Engineering a nanobody against a CBS domain-containing protein

The target was a CBS domain-containing protein from Actinomycetes, possibly a single domain of it. The site was a stretch of helix, strand and loop where small, nonpolar side chains lay among charged ones.

Target sequence: MPLLSARRLARRATLVTPDTPLAEAVRRAHTDHAGALVVVDHDGAPRGLVSEKAVTQTPEHRRPWVTVGDLTRGLEPDLTLPADLRGEALIEALRRAPAPEYLLLEPDGRVYGVLTVSDVDRTFTGI

Starting nanobody sequence: DVQLVESGGGLVQPGGSLRLSCAASESIVKDNSMAWYRQGPGEQRELVAVISLIDLTNYADSVKGRFTISRDNAKNMVYLLMSNLRPEDTAVYYCNRDNQPPWGQGTQVTVSS

This is the structural model for those sequences.
């Protein structure tokens, strides 16, 4: 079996501030080849995940005029995980606070990326 | 209910290319993250590529740079363009939403000299 590692399984994120226009944020994520959009404060502290469902509900011609801050799902303590989690510790963390996705943080609190449960082998984790 | 039909597989030489297609209901493709998985002989199904609701993509390390996932919401289709194929890419390929039942029949890709 591959060794489970949050860093290896993570989707790379494009980091934007709350005042970033939605059209610009999506364009940057595509240019960066990112797998997720994360909202951070100007000093890099995590604020939340952009709700992709809310983006799709925003008509394309309005997206230059809407900011990502309007579409951010806030962080709950259970939805962040250390990026260094591996193996059994990762599995236990996922079981303790089940969620479809998690924000992965570096030790200094900066965003590393996003872990989604669908990217983890469901048979292996039992989730 | 959800229906998924994969096609486009076949026998190809190493270094070759294939384009896989997945036909799904309109409500499933435009409203979900969609992914390709593969299952080799005696192996568990593994994630290959995923495309989000706003077309953000992620790939397994083993296929990054060689495979491209895309979708066409108007046609209710998901695609996987595979290039520079290797023997280890031999597997049955499935499209799915978020690794959830039901699964389609899949399409066989065989890379052999």
């Amino acid at each position: 079996m591959p060794l489970l590692s949050a860093r290896r399984l993570a989707r790379r994120a494009t980091l934007v501030t709350p005042d970033t226009p939605l059209a610009e944020a999506v364009r940057r994520a595509h240019t960066d080849h990112a797998g997720a959009l994360v909202v951070v404060d100007h000093d890099g502290a995590p604020r939340g995940l952009v709700s992709e469902k809310a983006v799709t509900q925003t008509p394309e011609h309005r997206r230059p005029w809407v900011t990502v801050g309007d579409l951010t799902r806030g962080l709950e303590p259970d939805l962040t995980l250390p990026a260094d989690l591996r193996g059994e510790a990762l599995i236990e963390a996922l079981r303790r606070a089940p969620a479809p996705e998690y924000l992965l943080l570096e030790p200094d609190g900066r965003v590393y990326g996003v872990l989604t449960v669908s990217d983890v082998d469901r048979t292996f984790t039992g989730i | 209910d959800v229906q998924l039909v994969e096609s486009g597989g076949g026998l190809v030489q190493p270094g070759g290319s294939l384009r896989l297609s997945c036909a799904a209901s309109e409500s499933i493709v435009k409203d979900n993250s969609m992914a390709w998985y593969r299952q080799g002989p005696g192996e568990q199904r593994e994630l290959v590529a995923v495309i989000s609701l706003i077309d953000l993509t992620n790939y397994a390390d083993s296929v990054k740079g060689r495979f491209t996932i895309s979708r066409d919401n108007a046609k209710n289709m998901v695609y996987l363009l595979m290039s520079n194929l290797r023997p280890e890419d031999t597997a049955v390929y499935y499209c799915n939403r978020d690794n959830q039942p039901p699964w389609g029949q899949g399409t066989q890709v065989t890379v052999s000299s």

Residues were numbered sequentially along each chain, without an antibody numbering scheme. At the start, the nanobody's CDR2 loop, which includes positions 50 to 58, lay against the target around Arg11, Gly35 and Glu52, while CDR3 reached the target's Arg122. All structures and changes in binding were computed, and none was tested experimentally. Each mutant was compared with the parent sequence, the best design up to that point.

The first mutant changed leucine 53 to phenylalanine and leucine 56 to isoleucine. Predicted binding was much weaker, with no reliable pose. The nanobody's Leu53 had rested on the target's Glu52, Lys53 and Thr56, and its Leu56 on the target's Ala29, Gly35 and Ala36. Both replacements were still hydrophobic, suggesting that shape mattered at one or both positions.

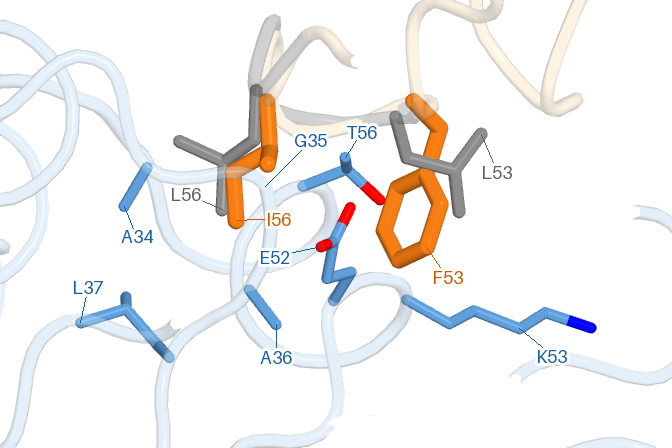
Leucine 53 to phenylalanine and leucine 56 to isoleucine, with old side chains gray, new ones orange and target residues, including Gly35 and Glu52, blue. These views use one predicted model apiece and draw its polar contacts as dashes; the text goes by what most predictions agree on, which may be fewer bonds.

Mutating threonine 57 to isoleucine and aspartate 98 to glutamate strengthened predicted binding. Position 57 only grazed the target's residues 33 to 35, before and after. Asp98 had hydrogen-bonded through its backbone to the target's Arg122, whereas the longer Glu98 formed a salt bridge with the target's Arg11 and lay against Ser118. That pairing may have outweighed both its closeness to the target's like-charged Asp119 and the loss of the nanobody's Leu47 contact there. Both mutations entered the parent sequence.

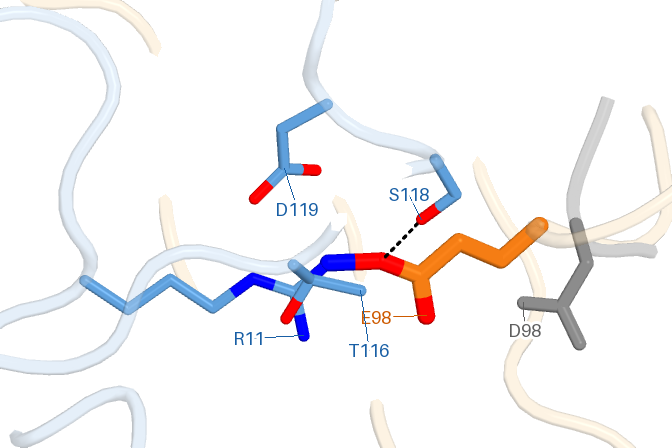
Aspartate 98 to glutamate, with target Arg11, Ser118 and Asp119.

The next mutant combined leucine 53 to phenylalanine, isoleucine 57 to threonine and glutamate 98 to glutamine. It underperformed badly in silico and could not be placed with confidence. Glutamine lacked the charge for the salt bridge to the target's Arg11, and the aromatic ring may have crowded the target's helix, but these effects could not be separated.

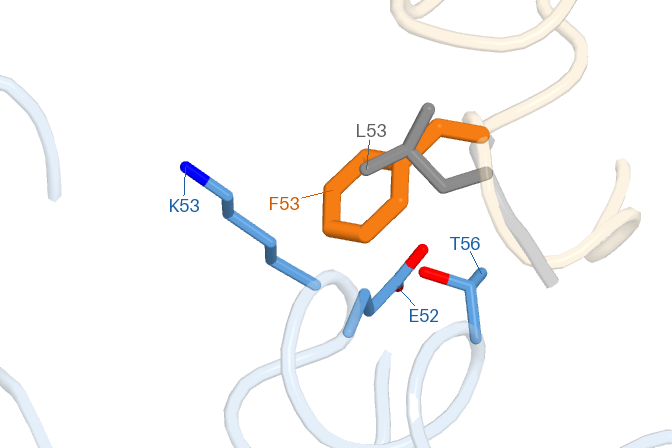
Leucine 53 to phenylalanine, with target Glu52, Lys53 and Thr56.

With serine 52 to asparagine, isoleucine 54 to threonine and asparagine 58 to serine, predicted binding fell sharply and the pose became uncertain. Ser52 had hydrogen-bonded to the target's Glu52, Ile54 had covered the target's Glu52 and Val55, and Asn58 had leaned on its Arg11. A disturbed hydrogen bond or the loss of nonpolar bulk could have been responsible.

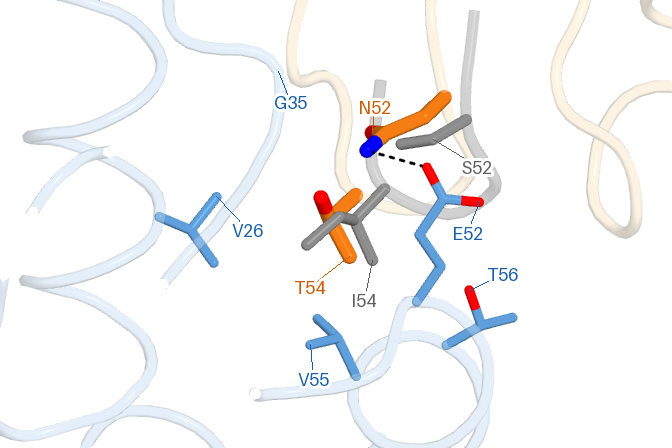
Isoleucine 54 to threonine and serine 52 to asparagine, with target Glu52 and Val55.

Leucine 56 to glycine, made alone, gave far weaker predicted binding and no dependable complex. The target's Ala29, Gly35 and Ala36 offer little side chain of their own, so the leucine probably supplied the bulk that filled the space above them. Glycine would leave that space empty and loosen the loop.

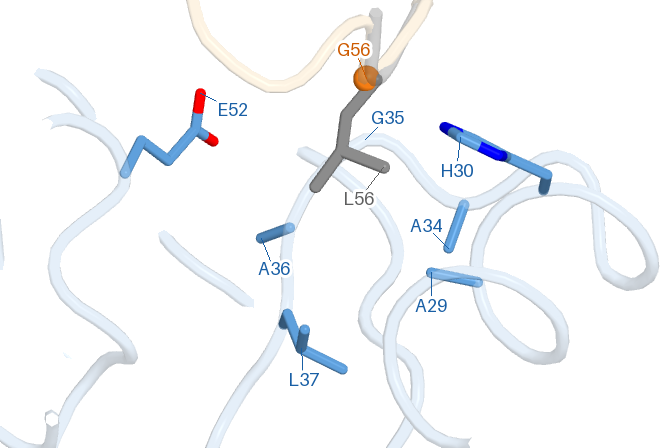
Leucine 56 to glycine, with target Ala29, Gly35 and Ala36.

Changing leucine 53 to methionine left predicted binding essentially unchanged. Met53 kept the backbone hydrogen bond to the target's Glu52 and the packing against Glu52 and Lys53, but no longer rested on Thr56. A flexible hydrophobic chain evidently served about as well, and the parent sequence was retained.

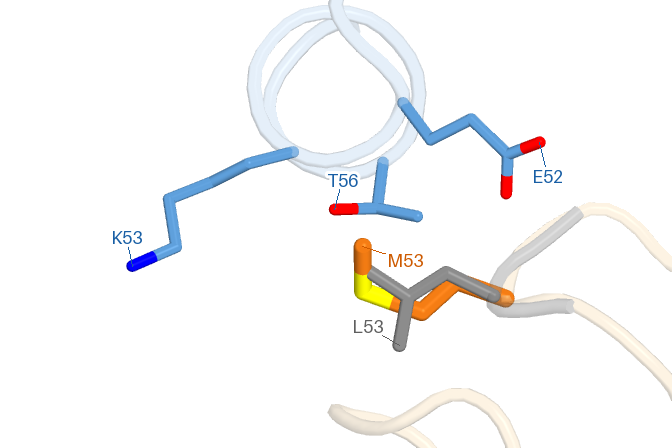
Leucine 53 to methionine, with target Glu52, Lys53 and Thr56.

A mutant carrying isoleucine 54 to glutamate, aspartate 55 to glutamine and leucine 56 to phenylalanine fell far behind in silico, without a credible pose. Asp55 had hardly touched the target's His30, making its neighbors the likelier causes. Glu54 would bring negative charge beside the target's Glu52, and Phe56 would set a broad ring where leucine had fitted.

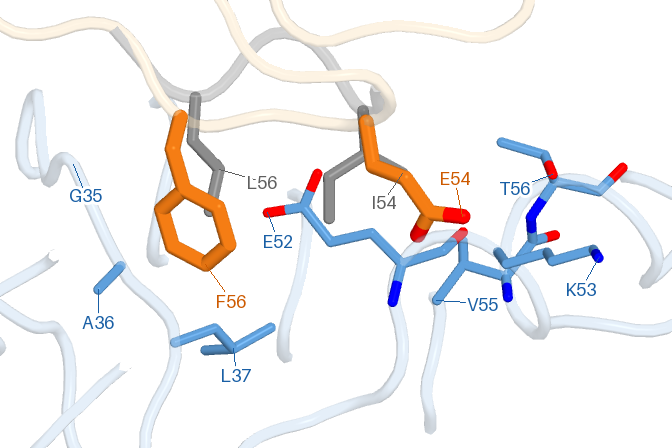
Leucine 56 to phenylalanine and isoleucine 54 to glutamate, with target Gly35, Ala36 and Glu52.

Leucine 56 to glutamate weakened predicted binding greatly, leaving no trustworthy pose. Glutamate is similar to leucine in size, but burying a carboxylate costs its favorable interactions with water, and the target's Ala29, Gly35 and Ala36 had no charge to offer in return.

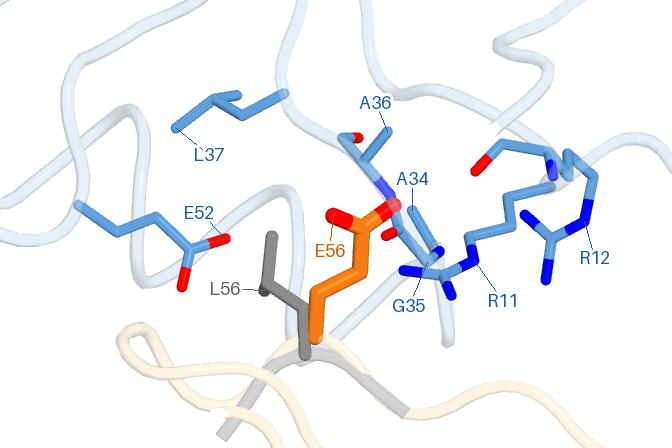
Leucine 56 to glutamate, with target Gly35, Ala36 and Leu37.

Valine 50 to proline outperformed the parent sequence in silico. The valine had by then been only brushing the target's Arg11, whereas the proline ring packed against it. The nanobody's Leu47 also regained the target's Asp119, and its Glu98 no longer sat near that like charge, suggesting a small resettling of the interface. Pro50 was carried forward.

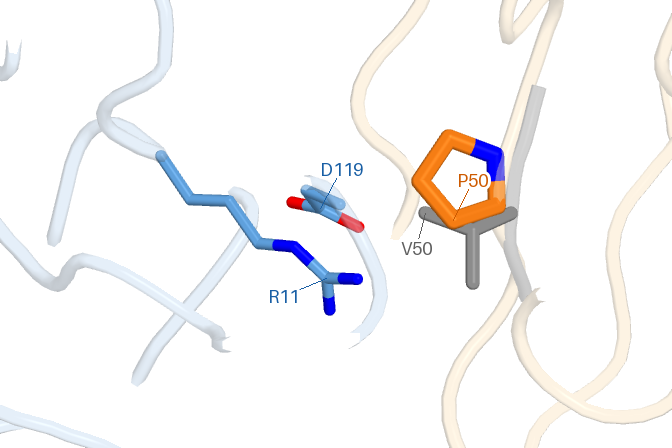
Valine 50 to proline, with target Arg11 and Asp119.

Predicted binding was far weaker when isoleucine 54, aspartate 55 and glutamate 98 were each changed to threonine, and no clear pose emerged. Asp55 had been marginal, but Glu98 had by this stage been hydrogen-bonding to the target's Ser118, and Ile54 had covered the target's Val55. Shortening either of those side chains could explain the result.

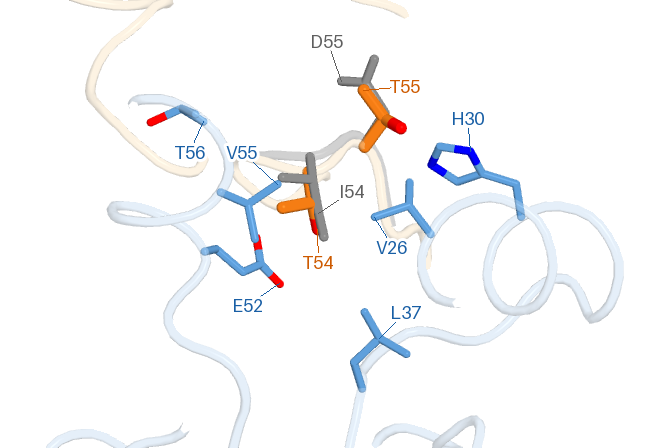
Isoleucine 54 and aspartate 55 to threonine, with target His30, Glu52 and Val55.

Serine 33 to threonine, serine 52 to threonine and asparagine 58 to serine together made predicted binding stronger. Thr52 preserved the hydrogen bond to the target's Glu52 and added packing against it, plausibly through its extra methyl group. Ser58 stayed against the target's Arg11, which Thr33, in CDR1, now just reached. Elsewhere, the nanobody's Ile57 gained a backbone-to-backbone hydrogen bond with Ala34, its Leu53 packed on Thr56, and its framework Gln44 met Phe124. No single mutation could be credited, and all three joined the parent sequence.

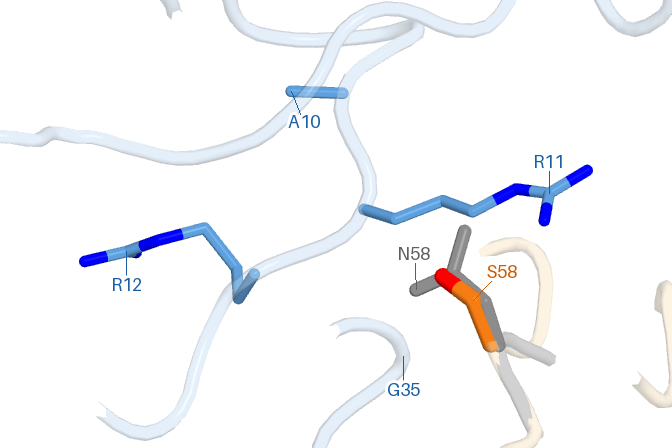
Asparagine 58 to serine, with target Ala10, Arg11 and Gly35.

The combination of threonine 52 to alanine, leucine 53 to isoleucine and serine 58 to aspartate underperformed by a wide margin in silico, with no settled pose. Alanine removed the hydroxyl that had bonded to the target's Glu52, and isoleucine moved a branch closer to the backbone that also bonded there. Asp58 might have paired with the target's Arg11, but any such benefit was insufficient.

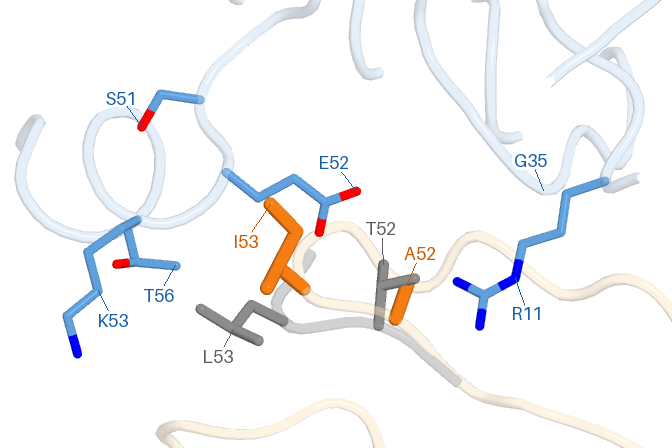
Leucine 53 to isoleucine and threonine 52 to alanine, with target Glu52, Lys53 and Thr56.

Reverting threonine 52 to serine, serine 58 to asparagine and glutamate 98 to aspartate gave weaker predicted binding. Ser52 kept the hydrogen bond to the target's Glu52 without the packing, Asn58 still lay on Arg11, and the nanobody's Ile57 lost its backbone bond to Ala34. Asp98 hydrogen-bonded to the target's Ser118, which Glu98 had by now only skimmed. The losses in CDR2 apparently outweighed that gain.

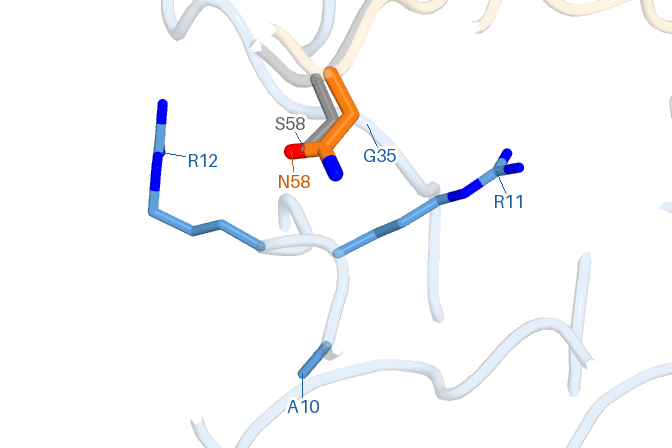
Serine 58 to asparagine, with target Ala10, Arg11 and Gly35.

Leucine 56 to glutamate, paired with glutamine 100 to phenylalanine, produced much weaker predicted binding and an unresolved pose. Gln100 had scarcely reached the target's Arg122. The loss of leucine from the target's Gly35 and Ala36 was the probable cause, since Glu56 alone had behaved similarly.

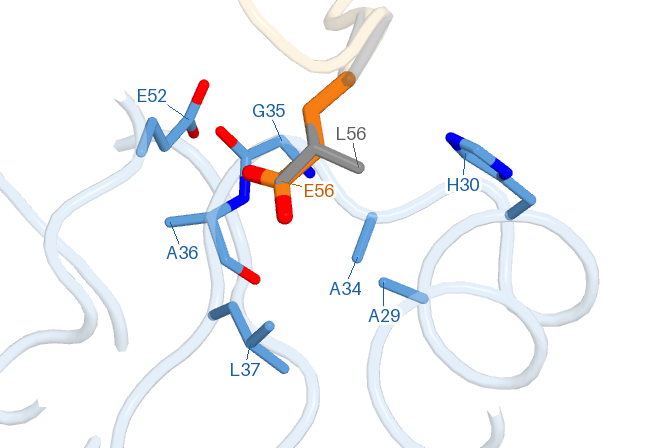
Leucine 56 to glutamate, with target Ala29, Gly35 and Ala36.

A mutant with proline 50 to leucine and leucine 56 to methionine did far worse in silico and had no convincing pose. The larger Leu50 may have crowded the target's Arg11, or unbranched methionine may have fitted Gly35 and Ala36 poorly. Keeping both positions nonpolar was not enough.

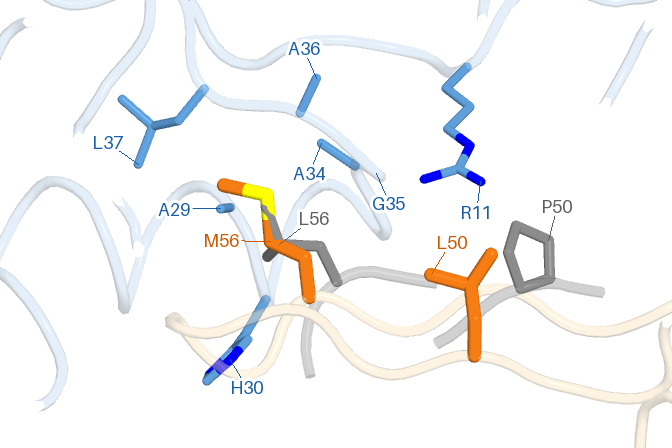
Leucine 56 to methionine and proline 50 to leucine, with target Arg11, Gly35 and Ala36.

After leucine 53 to methionine, isoleucine 54 to threonine and asparagine 99 to serine, predicted binding dropped steeply and the pose was again doubtful. Met53 had been tolerated in an earlier parent sequence, so suspicion fell on the other two. Thr54 offered less cover for the target's Val55, and Ser99 may have been too short to keep the asparagine's hydrogen bond to the backbone of the target's Ser118.

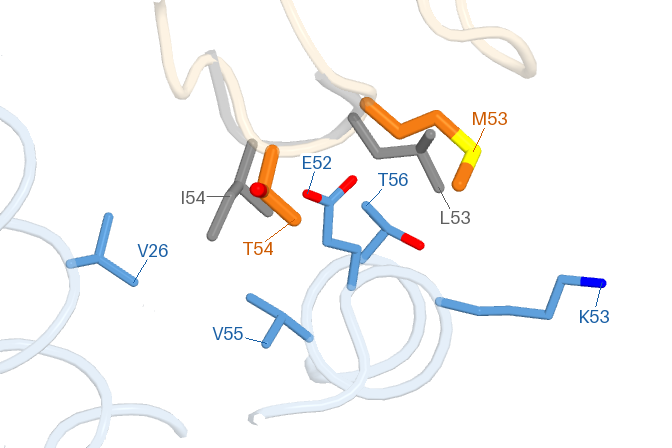
Isoleucine 54 to threonine and leucine 53 to methionine, with target Glu52, Val55 and Thr56.

Aspartate 31 to glutamine with leucine 56 to glutamine underperformed heavily in silico, yielding no reliable complex. Gln31 could not maintain the aspartate's salt bridge with the target's Lys53, and Gln56 put a polar amide over the target's Gly35 and Ala36. Either could have contributed.

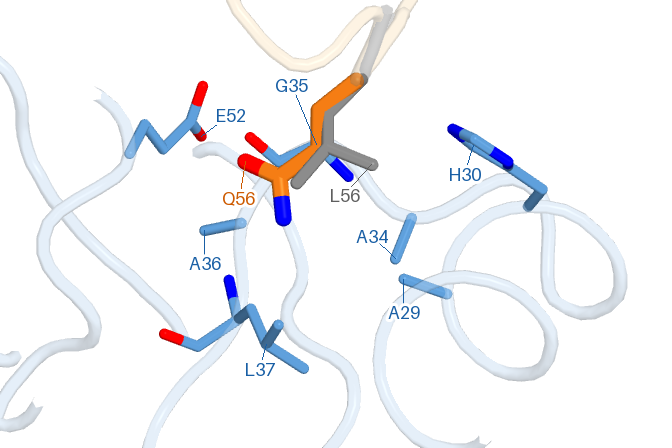
Leucine 56 to glutamine, with target Ala29, Gly35 and Ala36.

The best design overall carried Thr33, Pro50, Thr52, Ile57, Ser58 and Glu98. Its modelled interface was confident, and its predicted binding was far stronger than that of the starting nanobody.

Final sequence: DVQLVESGGGLVQPGGSLRLSCAASESIVKDNTMAWYRQGPGEQRELVAPITLIDLISYADSVKGRFTISRDNAKNMVYLLMSNLRPEDTAVYYCNRENQPPWGQGTQVTVSS

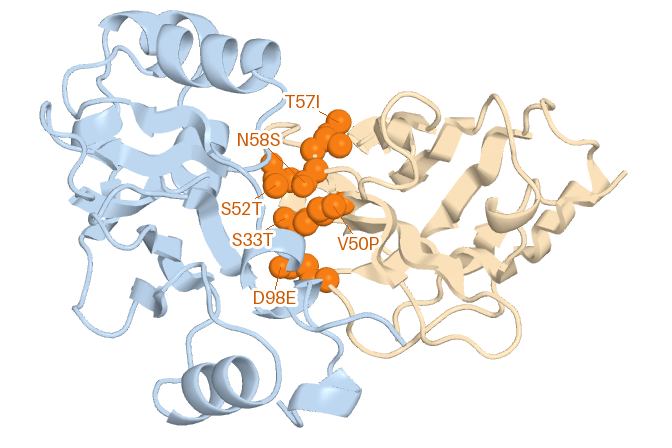
The final complex, with the target pale blue, the nanobody pale orange and side chains that differ from the start as orange spheres.

For this target, the predictions favored an interface carried by CDR2. Nanobody position 56 called for leucine over the target's Gly35 and Ala36: glycine and glutamate were each very costly alone, and every mutant with another replacement there also lost heavily. Around the target's Glu52, the favored arrangement was a small hydroxyl side chain at position 52, threonine in the best design, followed by leucine or methionine at 53 and isoleucine at 54. Against the target's Arg11, compact residues were favored, namely proline at 50 and, less certainly, serine at 58.

Supporting contacts ran from the nanobody's Asp31 to Lys53, Ile57 to the Ala34 backbone, Asn99 to Ser118, Leu47 to Asp119 and Gln44 to Phe124. The salt bridge from Glu98 did not persist in later models, so its value remained uncertain. The predictions argued most clearly against removing bulk or adding negative charge at position 56. They also discouraged polar residues at 54 and aromatic or beta-branched ones at 53, although those appeared only alongside other mutations.